The starting design is an 89-residue minibinder that rests its second and third helices, and the loop after them, against a DUF7674 domain-containing protein from Bacillales.

Target sequence, possibly one domain of the protein: MEYNDLVQTLLVEIPELNPVYEEEIEWLKEDLPHVIFGIVFNPYLIEILNLHDQEKKLKAIFIFLEKMAMSSDEKVKEVLVTTILESLITERNIIVKAKHYMGSVTKKLCEQLEIAYGY

Starting binder: MTKEELIEYFKKELEKVPENSIESYYISAMIKRLEESDKSLKEEVEEFIKRMDRQEERAKLYPEKKRERVLIFIKFIKEYLEEVYKELS

Predicted complex (target, then binder):
């Protein structure tokens, strides 16, 4: 999983994001991964975490996040930490549920980030 | 108000927001659309207002601190755009 392909990889893995992505890119004309993940992916993830009976989606999402965590591309891991996890840890009402679905590498990064932010 | 005057307003507002922020990306998008569009200023301003309404709904899902900042920005920009729209009407 490489940084330059990250947005396309996301859209292949979570195709229901395509309509929102197309709407945002048409408006913003910006496709940097931290922007797309911040504006398109993060609201989707937080919404799904707040819904009941989303087990299959959450498993797939967090498998994708674990692939990001294990990437040899440091820019991919930077998007995971600084865009996705940083947003997620401030959502204290859902963080326990989110950790249930995290892979081991994602969870370690998440807990390190929580310590740094004083959680 | 002219298209060029609105572009200059957004350029000044761009200087007031953090670099690489969501706010900066939205202001830059509005500038670019005004520069590249052959739509009337009134049509573009109406579309910007509709876009700010949609972004307000999405911003409700942001983390609390970021959510507060972004919602304040959206309200500020939308109120200004609504005044411009009224002037153009």
């Amino acid at each position: 999983m490489e940084y330059n392909d990250l947005v396309q990889t996301l859209l292949v893995e979570i195709p229901e994001l395509n309509p929102v992505y197309e709407e945002e890119i048409e408006w913003l004309k910006e496709d940097l991964p931290h922007v797309i993940f911040g504006i398109v992916f993060n609201p989707y993830l937080i919404e799904i975490l707040n819904l009941h009976d989303q087990e299959k989606k959450l498993k797939a999402i967090f498998i994708f996040l674990e692939k990001m965590a294990m990437s040899s591309d440091e820019k991919v891991k930077e998007v995971l930490v600084t865009t996705i996890l940083e947003s997620l840890i401030t959502e204290r009402n859902i963080i326990v549920k989110a950790k249930h679905y995290m892979g081991s590498v994602t969870k370690k990064l998440c807990e390190q980030l929580e310590i740094a932010y004083g959680y | 108000m002219t298209k060029e005057e609105l572009i200059e307003y957004f350029k000044k507002e761009l200087e007031k927001v953090p670099e690489n922020s969501i706010e900066s990306y939205y202001i830059s998008a509005m500038i670019k659309r005004l520069e590249e569009s052959d739509k009337s200023l009134k049509e573009e301003v109406e579309e910007f207002i509709k876009r700010m309404d949609r972004q307000e709904e999405r911003a409700k899902l942001y983390p609390e601190k970021k959510r507060e900042r972004v919602l304040i920005f959206i309200k500020f920009i939308k109120e200004y755009l609504e005044e411009v729209y009224k002037e153009l009407s």

Binder helix 2 gathers Y26, A29 and M30 around target W27. From helix 3, R51, R54 and R58 pair with an acidic patch, target E23 and E24, while the following loop reaches target P43 and S87. All structures and binding effects here are computed, not measured. Each step mutates the current lead, the best design so far.

Binder R51 forms salt bridges with target E23 and E24 and leans on W27. Is R51P bad news for binding?

Prediction: Yes, it is bad news. The variant cannot be placed reliably on the target. Proline removes the charge and probably disturbs helix 3.

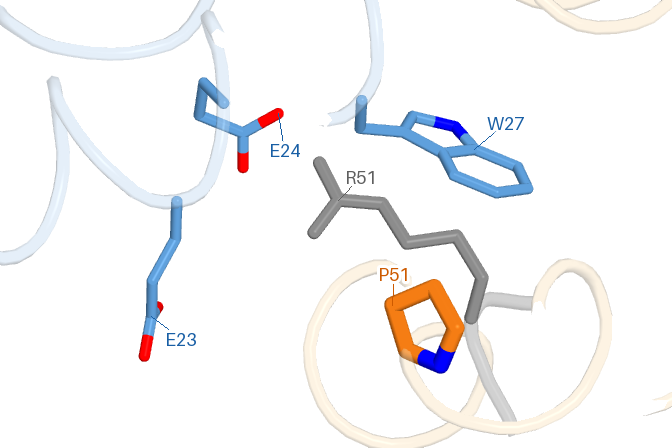
R51P near target E23, E24 and W27, with the old side chain gray, the new one orange and target residues blue. Each close-up shows one of several predicted models, with close polar atoms joined by dashes; the discussion ignores those that don't recur across predictions.

Binder L61, in helix 3, rests against target P43. Does L61M make the binder stickier?

Prediction: No, about equally sticky, and the lead stays. Methionine is similarly hydrophobic, but its contacts are unknown because the binder's placement is uncertain.

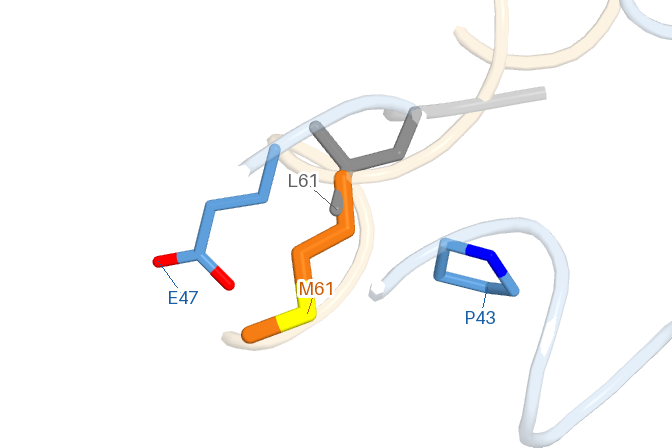
L61M beside target P43 and E47.

In the binder's loop, Y62 touches target P43, while K65 has no steady partner. Does Y62F+K65N impair binding?

Prediction: No, it improves binding and becomes the current lead. F62 lies against target I39 and P43, and N65 hydrogen-bonds to target S87 and, through a backbone link, T90. Both the hydrophobic fit and the polar bonds may help, but their effects cannot be separated.

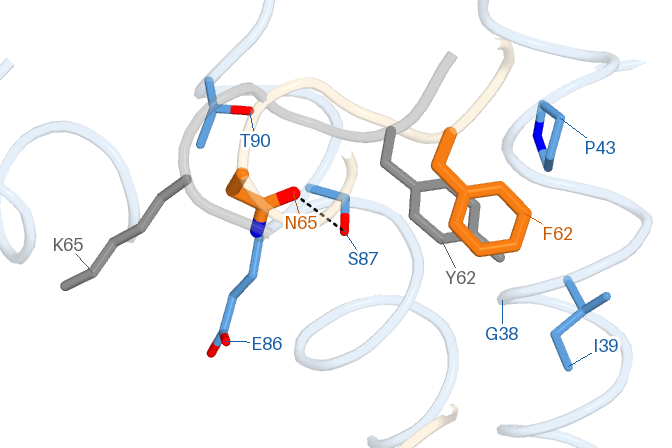
Y62F+K65N with target I39, P43, S87 and T90.

Binder R51 bridges target E23 and E24, while R58 pairs with E24 and hydrogen-bonds to the target backbone at I39. Does R51K+R58V do anything to binding?

Prediction: Yes, it weakens it greatly, leaving no dependable pose. Lysine keeps a charge, but valine has neither charge nor reach, so the hold on the acidic patch probably suffers.

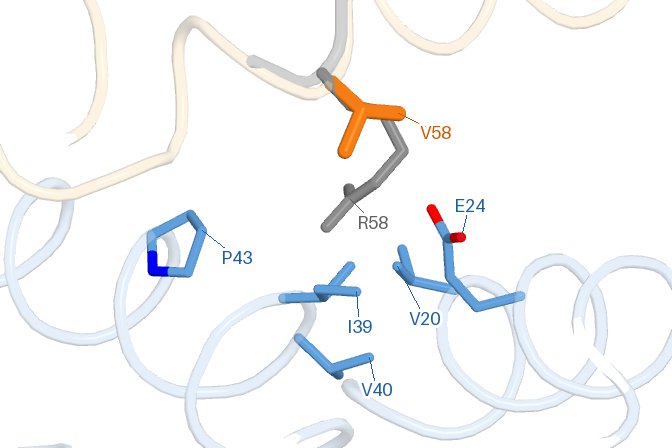
R58V, laid onto the earlier design's pose, near target E24, I39 and V40.

Binder A29, in helix 2, nestles against target W27 and L28, and the loop's P63 against target N42, I46 and S87. Does A29I+P63H make a better or a worse binder?

Prediction: A far worse binder, with no clear placement. Either larger side chain could crowd its site, and losing proline may loosen the loop.

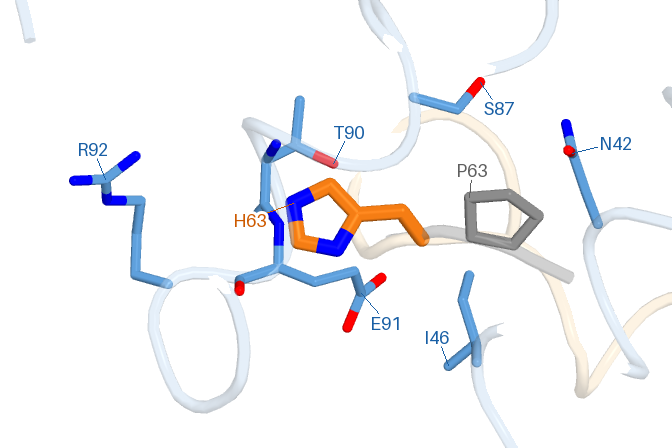
P63H, laid onto the earlier design's pose, near target N42, I46 and S87.

Binder R51 and R58 both form salt bridges to the target's acidic patch. Does R51F+R58Y retain less affinity than the current lead?

Prediction: Yes, far less. Its position on the target is unresolved, plausibly because neutral rings cannot replace those charge pairs.

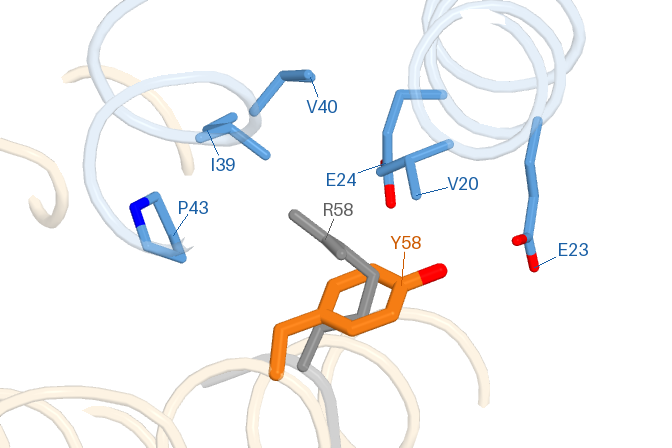
R58Y among target E23, E24, I39 and V40.

Binder R54, in helix 3, shares target E23 with R51, which also reaches E24 and W27. Is R51Q+R54K bad news for binding?

Prediction: Yes, it is, and no trustworthy pose emerges. Glutamine drops a charge and lysine has a narrower hydrogen-bonding tip than arginine, either of which could be responsible.

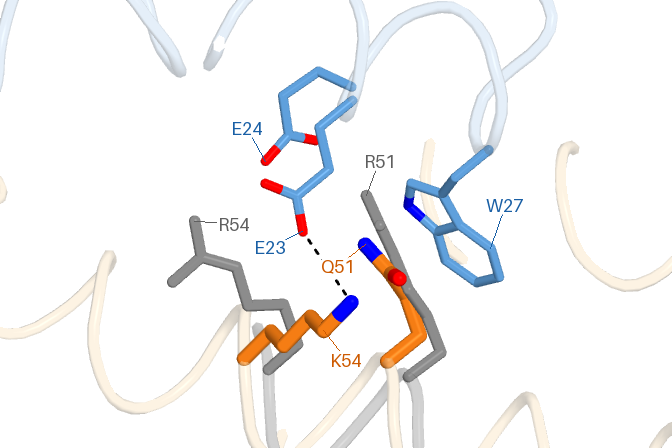
R51Q+R54K opposite target E23, E24 and W27.

Binder L14, in helix 1, and I77, in helix 4, make no lasting target contact. Does L14K+I77M make the binder stickier?

Prediction: Yes, stickier, and both mutations carry forward. Neither new residue engages the target, and binder E64 now sits near the like-charged target E91. The contacts do not explain the gain.

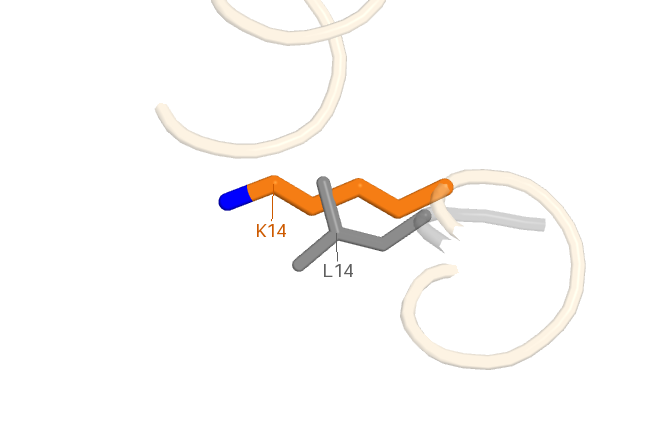
L14K, with no target residue close enough to draw.

Binder Q55, in helix 3, hydrogen-bonds to target E24. Does Q55Y impair binding?

Prediction: Yes, binding is impaired. Tyrosine touches and hydrogen-bonds to target W27 but gives up E24, and binder Y25 loses target E30. The slimmer amide seems better suited to this spot.

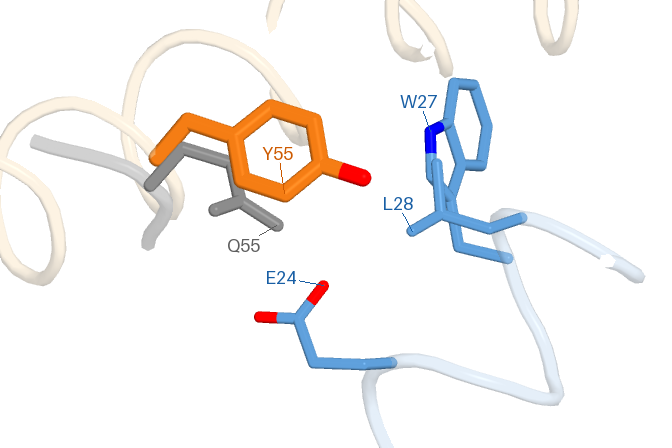
Q55Y beside target E24, W27 and L28.

Binder R51 now meets target E23 and W27, while the loop's E64 has a backbone hydrogen bond to target E91, despite their like charges. Does R51K+E64K do anything to binding?

Prediction: Yes, it weakens it. K51 stays on W27 but switches to target E24, and K64 keeps the backbone bond and rests against E91. Contacts from binder Y25 to target E30 and from F62 to I39 disappear, as does N65's backbone bond to T90. Since K64 removes a repulsion, R51K is the likelier cause.

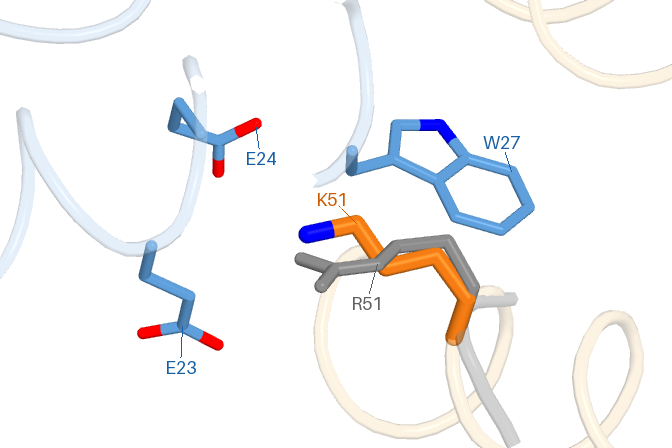
R51K near target E23, E24 and W27.

Binder N20, in the loop before helix 2, has no steady partner, and E64 still adjoins target E91. Does N20D+E64K make a better or a worse binder?

Prediction: A better binder, which becomes the current lead. D20 grazes target H34 and K64 again lies along E91 with the backbone bond intact, though binder N65 loses its backbone bond to T90. Relief of repulsion is plausible, but N20D may also contribute.

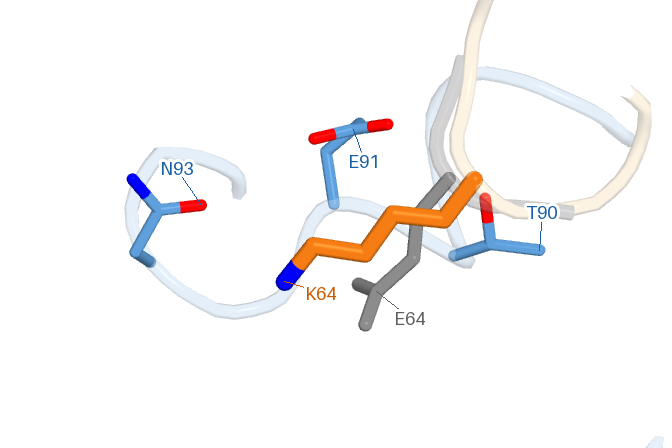
E64K with target T90, E91 and N93.

Binder R69, in helix 4, has no regular contact with the target. Does R69S retain less affinity than the current lead?

Prediction: No, it holds more, and the mutation is kept. Serine finds no partner either, and binder R51 loses a salt bridge to target E24, so the contacts leave this gain unexplained.

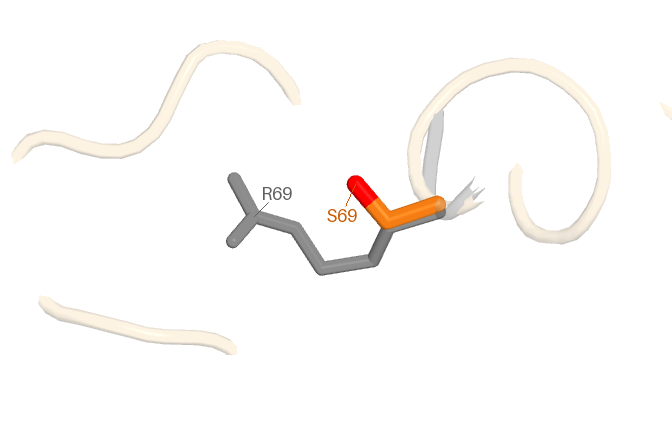
R69S, with no target residue within drawing range.

Binder L61 only brushes target P43, while P63 sits against N42, I46 and S87. Is L61G+P63A bad news for binding?

Prediction: Yes, very bad news. G61 makes backbone hydrogen bonds to target N42 and S87, and A63 moves to E86 and T90. Despite some gains elsewhere, binder I22, Y26 and F62 lose target I39, L28 and P43, respectively. A more flexible backbone may unsettle the hydrophobic fit.

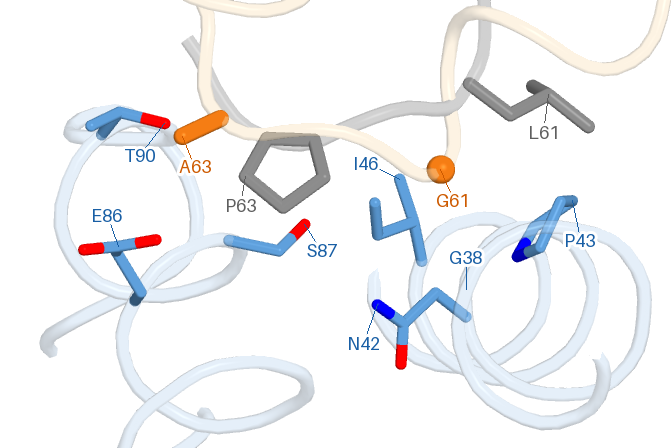
L61G+P63A near target N42, E86, S87 and T90, with the old binder laid onto the new pose.

Binder Y26 covers target W27 and L28, and K64 has its backbone bond to target E91. Does Y26A+K64R make the binder stickier?

Prediction: No, far less sticky. R64 adds a salt bridge to E91, but A26 scarcely reaches L28, and binder R51 and Q55 lose their bonds to target E23 and E24, respectively, as R51 shifts to E24. Losing the ring probably outweighs the new bridge.

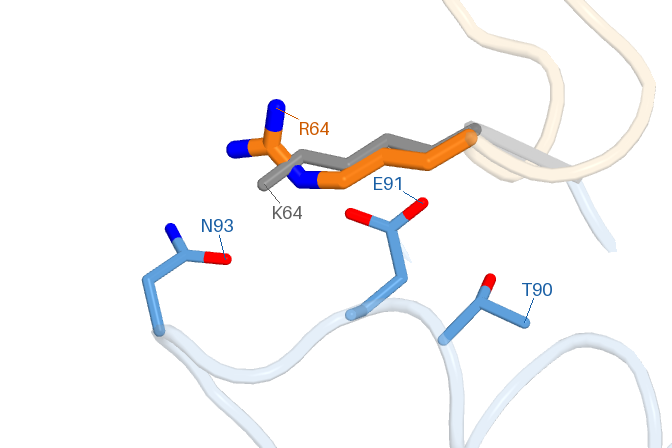
K64R beside target T90, E91 and N93.

Binder I22, in helix 2, contacts target I39, and L61 skims target P43. Does I22L+L61F impair binding?

Prediction: Yes, severely. L22 reaches target V35 as well as I39, and F61 spreads over N42, P43 and I46. However, binder F62 loses P43, Y25 loses its hydrogen bond to target H34, and R51 trades E23 for E24. The new packing may displace a better arrangement.

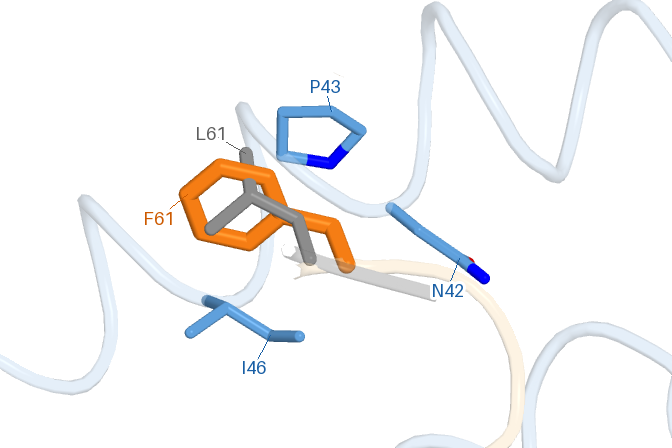
L61F near target N42, P43 and I46, with the old binder laid onto the new pose.

Binder R33, in helix 2, lies near the like-charged target K29, while R58 holds target E24 and the I39 backbone. Does R33K+R58Y do anything to binding?

Prediction: Yes, it weakens it sharply. K33 has no steady partner. Y58 keeps the I39 bond and touches target V20 and P43, but E24 loses both this salt bridge and its bond to binder Q55. Hydrophobic contact appears a poor substitute for charge here.

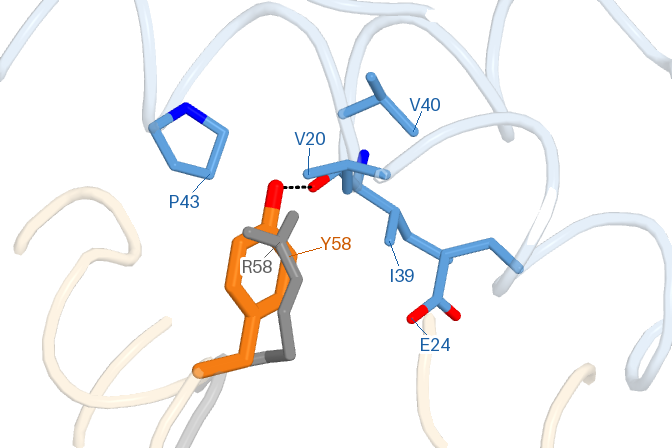
R58Y among target V20, E24, I39 and P43.

Binder E47, in helix 3, does not steadily touch the target. Does E47I make a better or a worse binder?

Prediction: Neither; it stays comparable, and the lead is unchanged. Binder M30 gains contact with target W27, but I47 stays out of the interface, which may be why it matters little.

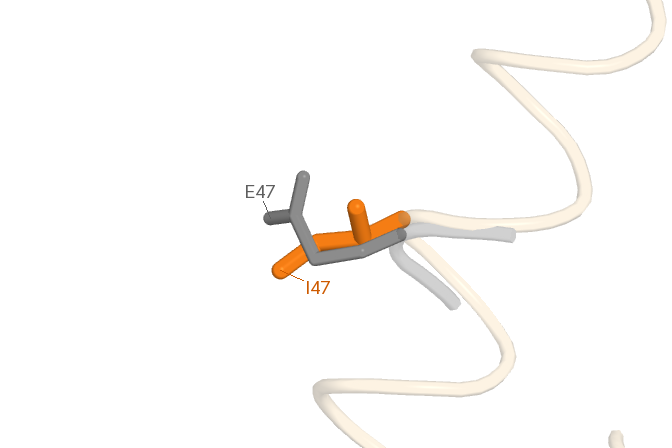
E47I, with no target residue near enough to show.

Binder K64 is linked to target E91 by a backbone hydrogen bond. Does K64P retain less affinity than the current lead?

Prediction: Yes, far less, with no reliable placement. Proline lacks an amide hydrogen and restricts the backbone, so it may break that bond or reshape the loop.

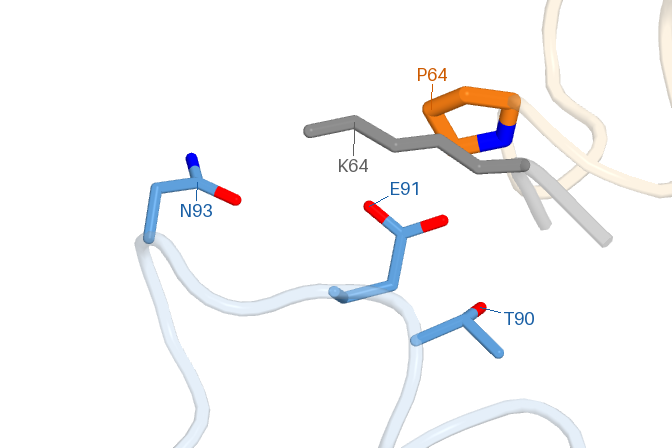
K64P, laid onto the earlier design's pose, near target T90, E91 and N93.

Binder K32, in helix 2, lightly touches target L28 and K29, while Q55 now hydrogen-bonds to both target E24 and W27. Is K32E+Q55M bad news for binding?

Prediction: Yes, it is bad news. E32 remains at the margin, and M55 makes no steady contact. Losing glutamine's hydrogen bonds is the likelier cause, consistent with Q55Y.

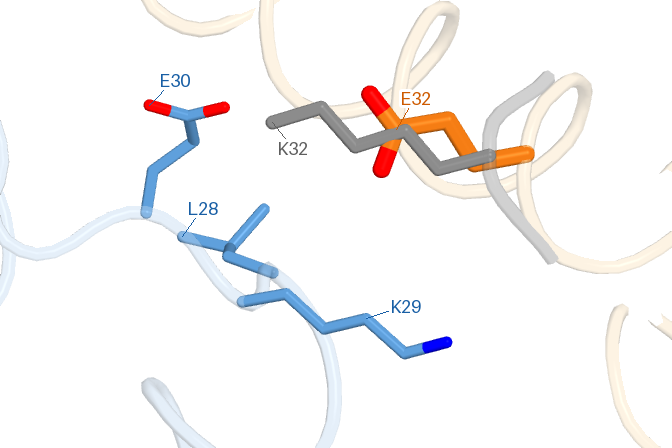
K32E near target L28, K29 and E30.

The best design is the lead established by R69S. It carries L14K+N20D+Y62F+E64K+K65N+R69S+I77M, has a confidently modelled interface, and is predicted to bind far better than the start.

Final binder: MTKEELIEYFKKEKEKVPEDSIESYYISAMIKRLEESDKSLKEEVEEFIKRMDRQEERAKLFPKNKRESVLIFIKFMKEYLEEVYKELS

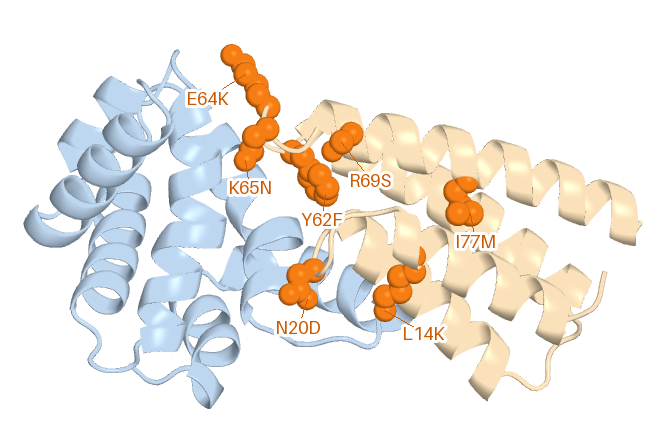
The final complex, with the target pale blue, the binder pale orange and side chains that differ from the start as orange spheres.

Against this target, the predictions favor arginines at binder positions 51, 54 and 58 facing target E23 and E24, with glutamine at 55 linking E24 and W27. On helix 2 they favor aromatic Y26 and small A29 against target W27 and L28, with I22 on target I39 and Y25 by H34 and V35. Much of this evidence comes from paired mutations, so individual preferences remain inferences.

In the binder's loop, they favor hydrophobic F62 on target I39 and P43, rigid P63 on N42, I46 and S87, lysine at 64 beside E91, and polar N65 by S87 and T90. Changes outside the interface can also help, for reasons the contacts do not show. The predictions discourage proline at 51 or 64, neutral replacements for the helix 3 arginines, loosening the backbone around 61 and 63, and bulky substitutions that gain contact at the expense of existing salt bridges and hydrogen bonds.